User: How can a small helical binder fit a surface where greasy side chains lie among charged groups and exposed backbone? The target is chorismate-pyruvate lyase from Crossiella.

Target sequence: MPVPLGDLSDLPATTRMLLAADGSTTALLEALLRAPLTAVVDRQETHTANSVPAPLREMLRTARGGGYVHRHSRLLTPTEQVVSINLVLLPRQEADALIPPGQRPLGRHLTGNRLAAGREALGRFTAHWPPRSGLEPCVGKDYLIHLRSGARIYVRELFNPCLVAPR

Starting minibinder: MRPESLRRVFRLYEEALELARRIGDERARGRAAFSREEKLELSASIRETVRFLRRELEENRDDPEAAEFLRRLIDIYESAL

The predicted pose of the binder on its target:
């Protein structure tokens, strides 16, 4: 279960930089690893507006009658090492424009098509790696991407502890 | 709900959806959802999560929509024990 991280001062320098950054996580990881990364979508599910409880819809600024796409993906190195495991919630009515073709990472797609207006950090936390079955601690962060349309995308990123040390 | 609490509850909600999906998938295969070691670690984490959610429920008892959501979220986590 995710547990909030407070002070980053006890974390390794690269971990502190990655968690504190407000730019493209994919670009930072590519620079760190000196390798291009590709996205593999493990699961993508469309949910109705009622599937997200009313208290949580406020964070996403969901229009009435809208829904969400839950997109679960991994970022991989050319040797298929898993770098991050990611969750994205994006507005259903904009999904066709927002969902990247093929294996293009979401952030690169949004930038290349000038769809993003900004990012809003939500927080950083510890979790388990991998998220469904792992016992190993990892770090992660979440944020909102503010779209030029006025809608918001939620992003949660968990980082492979072998590549981004949690302590 | 306070902003930092809302963010944590959001993460726990998304984790609860994944937890429920794993339990359902393994049940459909006629298998246990978790190993003994996984159950021990998961149970400790779930109990801590439920303690946090019960504190949030108390803090939000005067907001019917928030209270109902928090109760449902607690039920999901407790069903995994």
């Amino acid at each position: 279960m995710p547990v909030p991280l407070g002070d980053l001062s006890d974390l390794p320098a690269t971990t502190r930089m990655l968690l504190a950054a407000d730019g493209s996580t994919t670009a930072l990881l590519e620079a760190l690893l000196r390798a291009p990364l590709t996205a593999v979508v493990d699961r993508q599910e469309t949910h109705t507006a009622n599937s997200v409880p009313a208290p949580l819809r406020e964070m996403l600024r969901t229009a009435r009658g809208g829904g969400y796409v839950h997109r679960h993906s991994r970022l991989l190195t050319p040797t298929e090492q898993v770098v991050s495991i990611n969750l994205v919630l994006l507005p259903r009515q904009e999904a066709d424009a927002l969902i990247p073709p093929g294996q293009r990472p979401l952030g690169r797609h949004l930038t290349g098509n000038r769809l993003a207006a900004g990012r809003e950090a939500l927080g950083r936390f510890t979790a388990h790696w991998p998220p469904r079955s792992g016992l190993e601690p990892c770090v992660g962060k979440d944020y909102l991407i503010h779209l030029r349309s006025g809608a918001r995308i939620y992003v949660r990123e968990l980082f492979n502890p072998c590549l981004v040390a949690p302590r | 709900m306070r902003p930092e609490s809302l963010r944590r509850v959001f993460r726990l909600y998304e984790e609860a959806l994944e937890l429920a999906r794993r339990i359902g998938d393994e049940r459909a295969r006629g298998r246990a959802a978790f190993s003994r070691e996984e159950k021990l670690e998961l149970s400790a984490s779930i109990r801590e999560t439920v303690r946090f959610l019960r504190r949030e429920l108390e803090e939000n008892r005067d907001d019917p929509e928030a209270a109902e959501f928090l109760r449902r979220l607690i039920d999901i986590y407790e069903s995994a024990l």

Reply: It has to cover nonpolar surface without stripping water from charges that find no partner. Every structure and binding outcome here comes from computation, not measurement. Each trial changes the binder and is compared with the parent sequence, the best design so far.

User: Suppose someone changes Arg8 to Glu. Is that an upgrade for binding?

Reply: No, a large predicted downgrade. Arg8, in helix 1, rests against the target's Pro4. With the charge reversed, the binder cannot be placed reliably, so contacts offer no explanation.

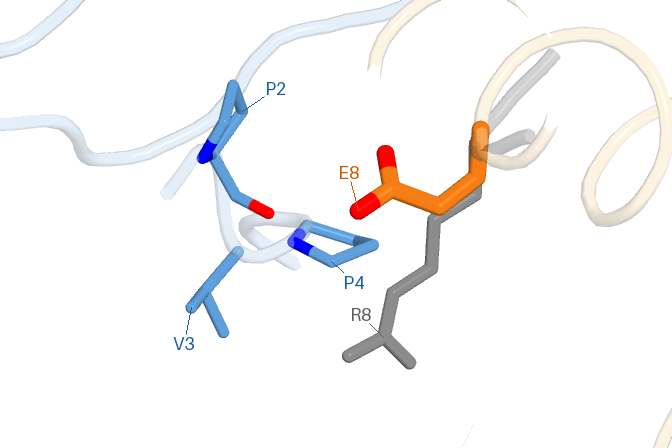
Arg8 to Glu, overlaid on the parent pose near target Pro2 and Pro4, with the old side chain gray, the new orange and target residues blue. These views use one predicted model apiece and draw its polar contacts as dashes; the discussion ignores those that don't recur across predictions.

User: How does a variant with Arg21 to Ser and Glu38 to Met bind?

Reply: About as the parent sequence does, by prediction. Ser21 removes a positive charge near target Arg43 and Arg132 and hydrogen-bonds to the latter, while Met38 in helix 2 meets target Leu135. Binder Tyr13 loses several contacts, perhaps offsetting these gains.

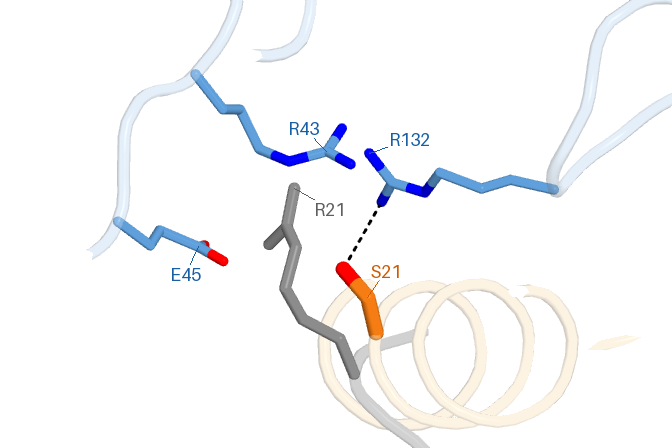
Arg21 to Ser beside target Arg43, Glu45 and Arg132.

User: Can Glu14 to Met with Ala66 to Leu be regarded as beneficial?

Reply: Yes, the pair is predicted to help, and it carries forward. Met14 gives up glutamate's hydrogen bond to target His70 but lies against His70, Leu87 and Leu89. Leu66, in helix 3, reaches target Pro53. Both add nonpolar contact, so either could be responsible.

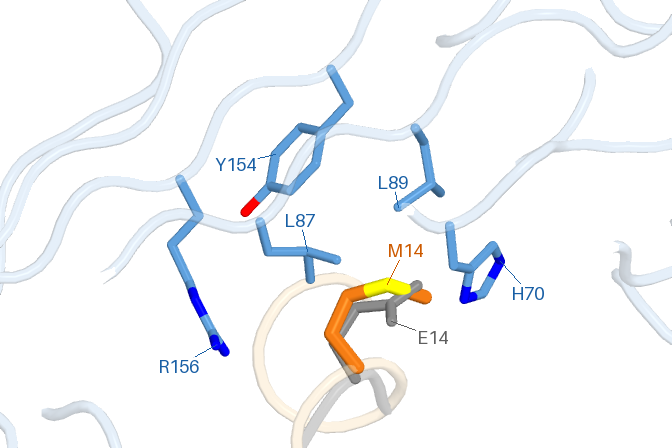
Glu14 to Met among target His70, Leu87 and Leu89.

User: What follows from Glu37 to Asp with Leu66 to Lys?

Reply: Nothing, as far as predicted binding goes. The shorter Asp37 lets go of target Leu135, and Lys66 touches target Pro55 instead of Pro53. These positions seem tolerant, and the parent sequence stays.

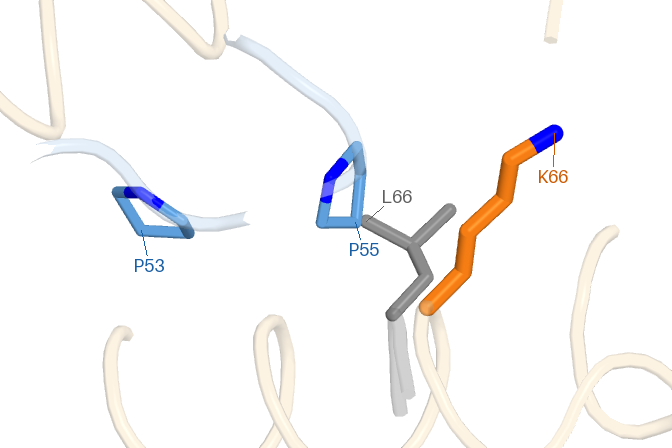
Leu66 to Lys beside target Pro53 and Pro55.

User: Does a variant with Phe10 to Val and Glu38 to Asn bind more tightly?

Reply: No, modelled binding is weaker. Phe10 contacts target Leu56, Met59, Leu60 and Tyr154, whereas valine misses both leucines. It may be too short, though position 38 also moves from target Ser133 to Leu135 and could share the blame.

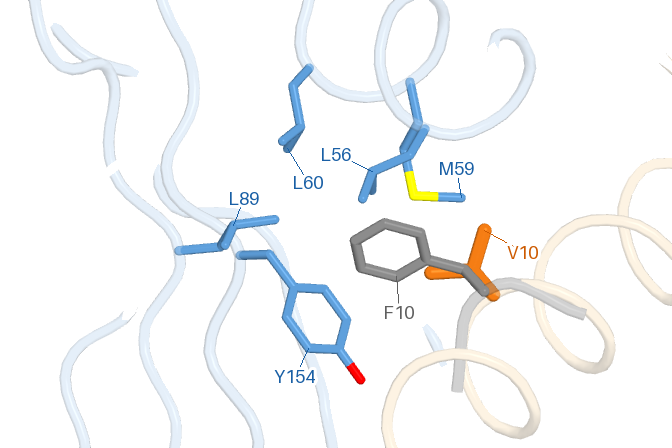
Phe10 to Val among target Leu56, Met59, Leu60 and Tyr154.

User: Would Phe10 to Met alone be an upgrade?

Reply: Yes, a predicted upgrade, and it is kept. Met10 holds target Leu56, Met59 and Tyr154, though not Leu60, and binder Met14 now reaches that tyrosine too. A long, flexible side chain may let its neighbours settle better than the rigid ring does.

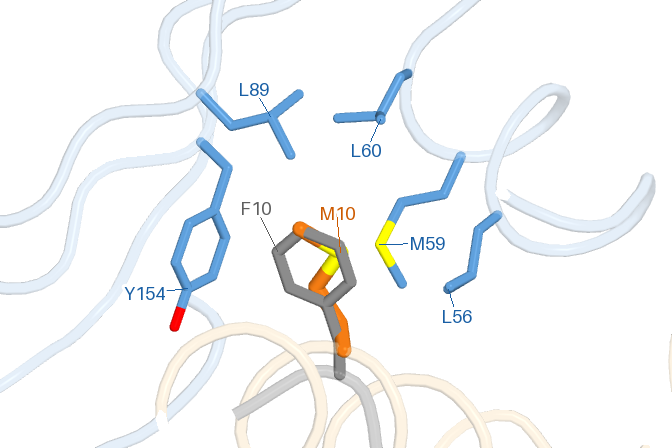
Phe10 to Met among target Leu56, Met59, Leu60 and Tyr154.

User: How does the Met14 to Asp variant compare with the parent sequence?

Reply: It is expected to bind far more weakly. Asp14 keeps target Leu87 and forms a salt bridge with Arg156, but loses Leu89 and Tyr154. The ion pair apparently cannot repay the lost packing and the cost of putting a carboxylate against greasy strands.

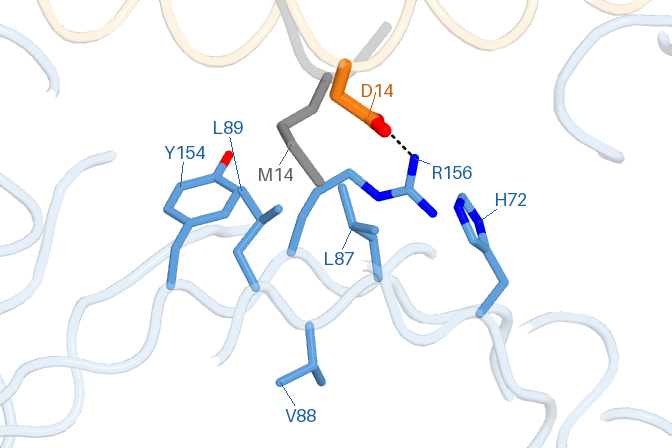
Met14 to Asp near target Leu87, Leu89, Tyr154 and Arg156.

User: Is Met14 to Tyr with Leu66 to Trp beneficial?

Reply: No, it is computed to be inconsequential and is not kept. Tyr14 retains target Leu87 and Leu89 and trades Tyr154 for His70. Trp66 spreads from target Pro53 onto Pro55 and Leu56. There seems to be room for rings, with no net reward.

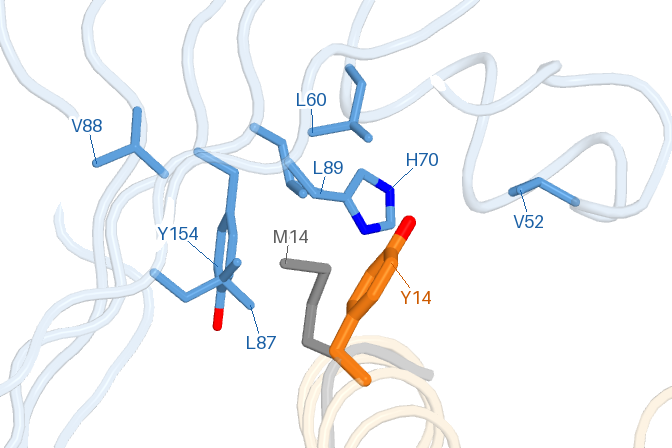
Met14 to Tyr near target His70, Leu87, Leu89 and Tyr154.

User: What verdict describes the effect of Glu65 to Ala with Phe69 to Met?

Reply: Improvement, in the prediction, and both join the parent sequence. Ala65 touches target Pro55, giving up glutamate's contact with Pro53, backbone hydrogen bond to Ala54 and salt bridges with Arg57 and Arg64. Met69 keeps target Pro53 and Leu56 and exchanges Val52 for Pro55. A closer nonpolar fit may outweigh the polar losses, but neither change is tested alone.

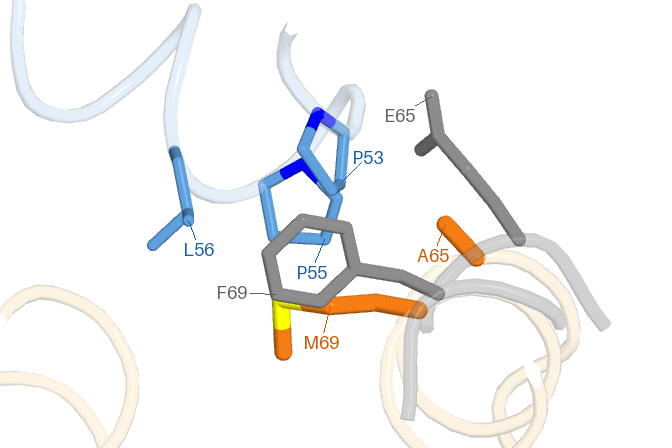
Phe69 to Met and Glu65 to Ala near target Pro53, Pro55 and Leu56, with the old binder overlaid on the new pose.

User: Does Met14 to Ser with Glu41 to Gln tighten binding?

Reply: No, predicted binding is weaker. Met14 now contacts target His70, Leu87, Leu89 and Tyr154, a patch that little serine only grazes. Gln41 still touches target Leu135, making position 14 the likelier cause.

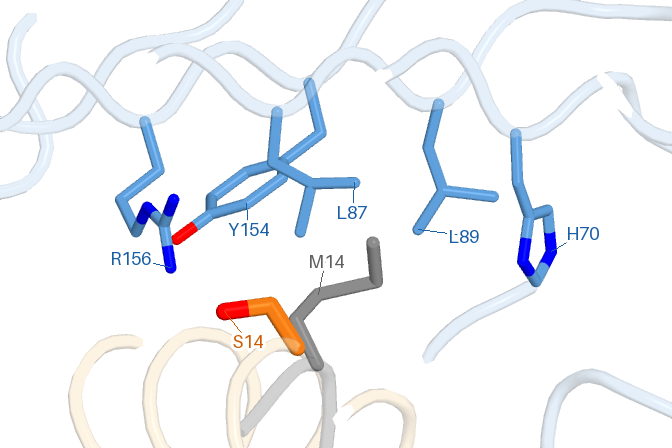
Met14 to Ser near target His70, Leu87, Leu89 and Tyr154.

User: Suppose someone changes Arg11 to Tyr and Leu73 to Met. Is that an upgrade?

Reply: No, a steep computed downgrade. Arg11's salt bridge to target Asp142 and contact with Phe125 disappear, and Tyr11 lies against target Pro2, Ala127, Arg156 and Leu158 as the binder shifts. Position 73 has little contact before or after, so the lost arginine is the main suspect.

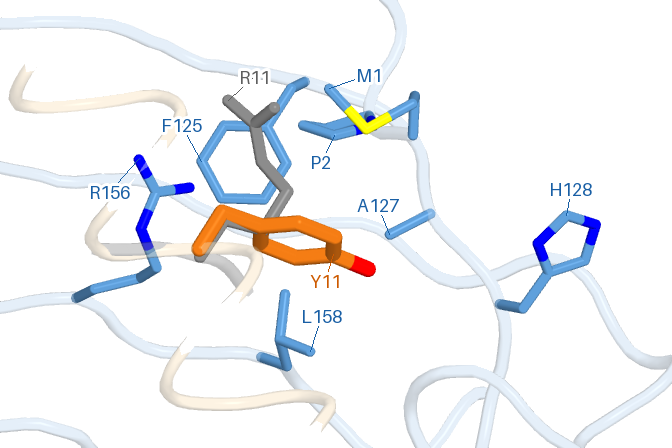
Arg11 to Tyr near target Pro2, Phe125 and Arg156, with the old binder overlaid on the new pose.

User: How does a variant with Glu18 to Asp and Arg72 to Thr bind?

Reply: More weakly than the parent sequence, by prediction. Position 18 leaves target His72 for Arg132 and a salt bridge with Arg156. Binder Thr72 loses arginine's contact with target Pro53 and its hydrogen bonds to the backbone of Asn50 and Ser51. Either shortening could matter.

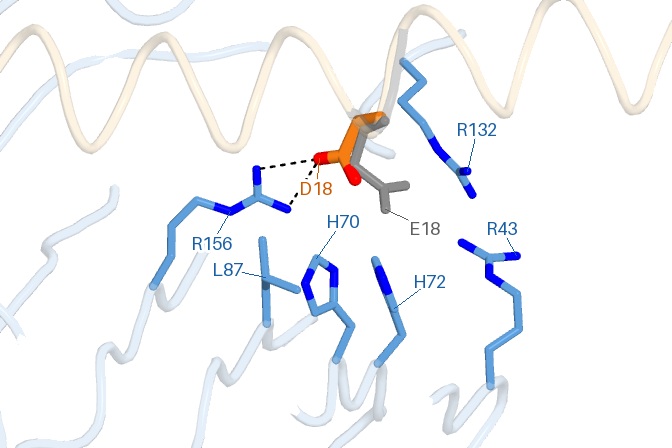
Glu18 to Asp near target His72, Arg132 and Arg156.

User: Can Glu18 to Lys with Leu19 to Gln be called beneficial?

Reply: No, it is predicted to be highly detrimental. Glu18 rests on target His72 and Leu19 only brushes target Met1, while the variant has no dependable placement. Repulsion between lysine and nearby target arginines is plausible, but remains a guess.

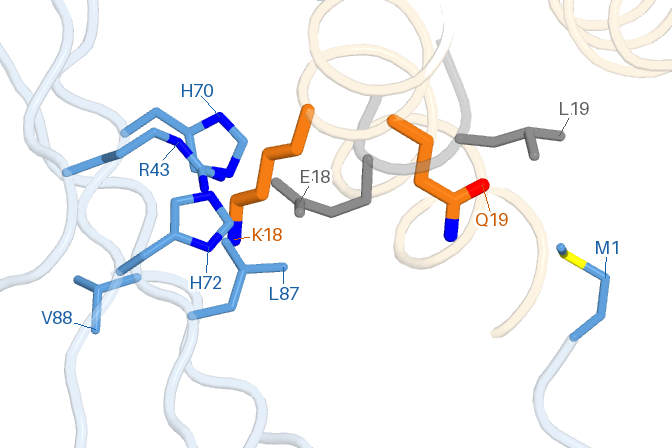
Glu18 to Lys and Leu19 to Gln, overlaid on the parent pose near target Met1, Arg43 and His72.

User: What comes of Arg8 to Glu with Ile46 to Asp?

Reply: Decline, and a large one in the model. Glu8 only skims target Pro4, and binder Glu15 loses its salt bridge to target Arg156. Position 46 has no stable target contact either way. Arg8 to Glu is already damaging alone in the starting design, so it may suffice here.

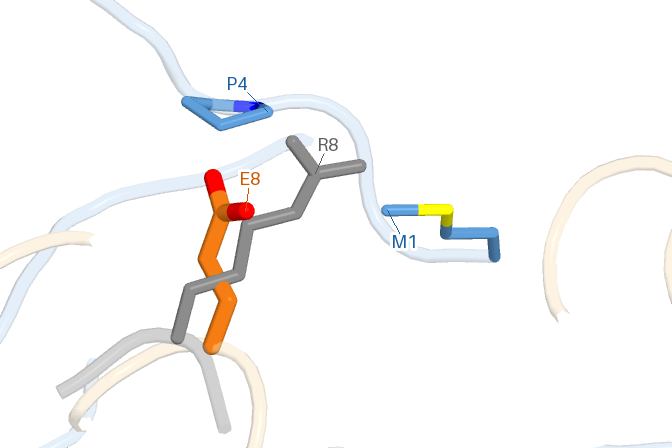
Arg8 to Glu beside target Met1 and Pro4.

User: Does a variant with Glu15 to Thr and Met69 to Tyr bind more tightly?

Reply: No, expected binding is much weaker. Thr15 touches target Met1 and Pro2 but forfeits the salt bridge to Arg156. Tyr69 gains a hydrogen bond to the backbone of target Asn50 while leaving Pro55 and Leu56. Both losses may contribute.

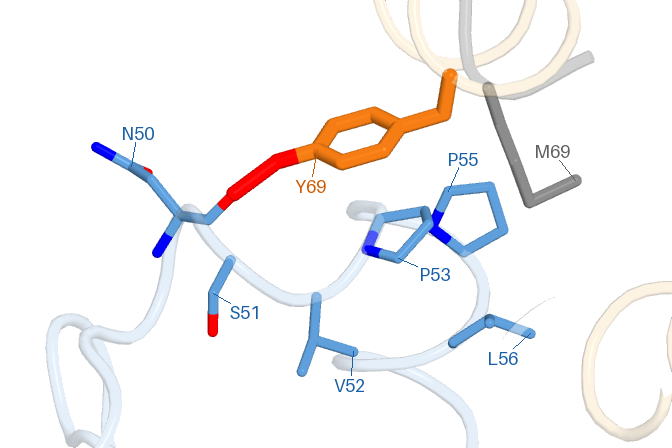
Met69 to Tyr near target Asn50, Pro53, Pro55 and Leu56.

User: Which design is best overall?

Reply: The one combining Phe10 to Met, Glu14 to Met, Glu65 to Ala, Ala66 to Leu and Phe69 to Met, which is predicted to bind far better than the start.

Its sequence: MRPESLRRVMRLYMEALELARRIGDERARGRAAFSREEKLELSASIRETVRFLRRELEENRDDPALAEMLRRLIDIYESAL

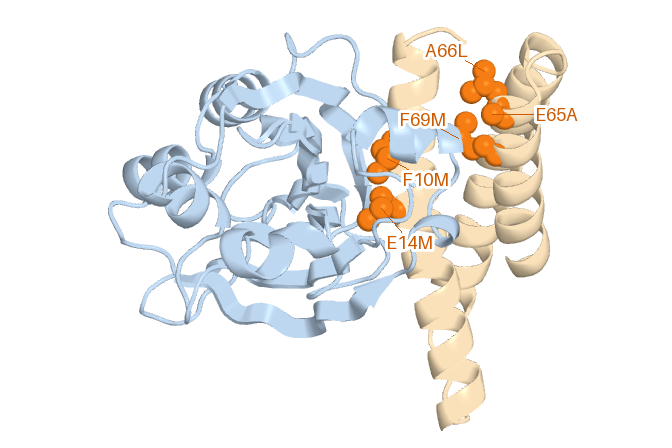
The final complex, with the target pale blue, the binder pale orange and side chains that differ from the start as orange spheres.

User: What does this target want from a binder?

Reply: The predictions favor long, flexible, nonpolar side chains on helix 1: Met10 against target Leu56, Met59 and Tyr154, and Met14 against target Leu87 and Leu89. On helix 3 they favor Ala65 together with Met69 over target Pro53, Pro55 and Leu56, while binder position 66 appears permissive.

Around that core, they favor keeping binder Arg8, the salt bridges from Arg11 and Glu15 to target Asp142 and Arg156, and binder Glu18 and Arg72, although all but Arg8 are judged from paired changes. They disfavor glutamate at binder position 8 and aspartate at 14 and, less certainly, small side chains at 10 or 14, lysine at 18 and tyrosine at 69.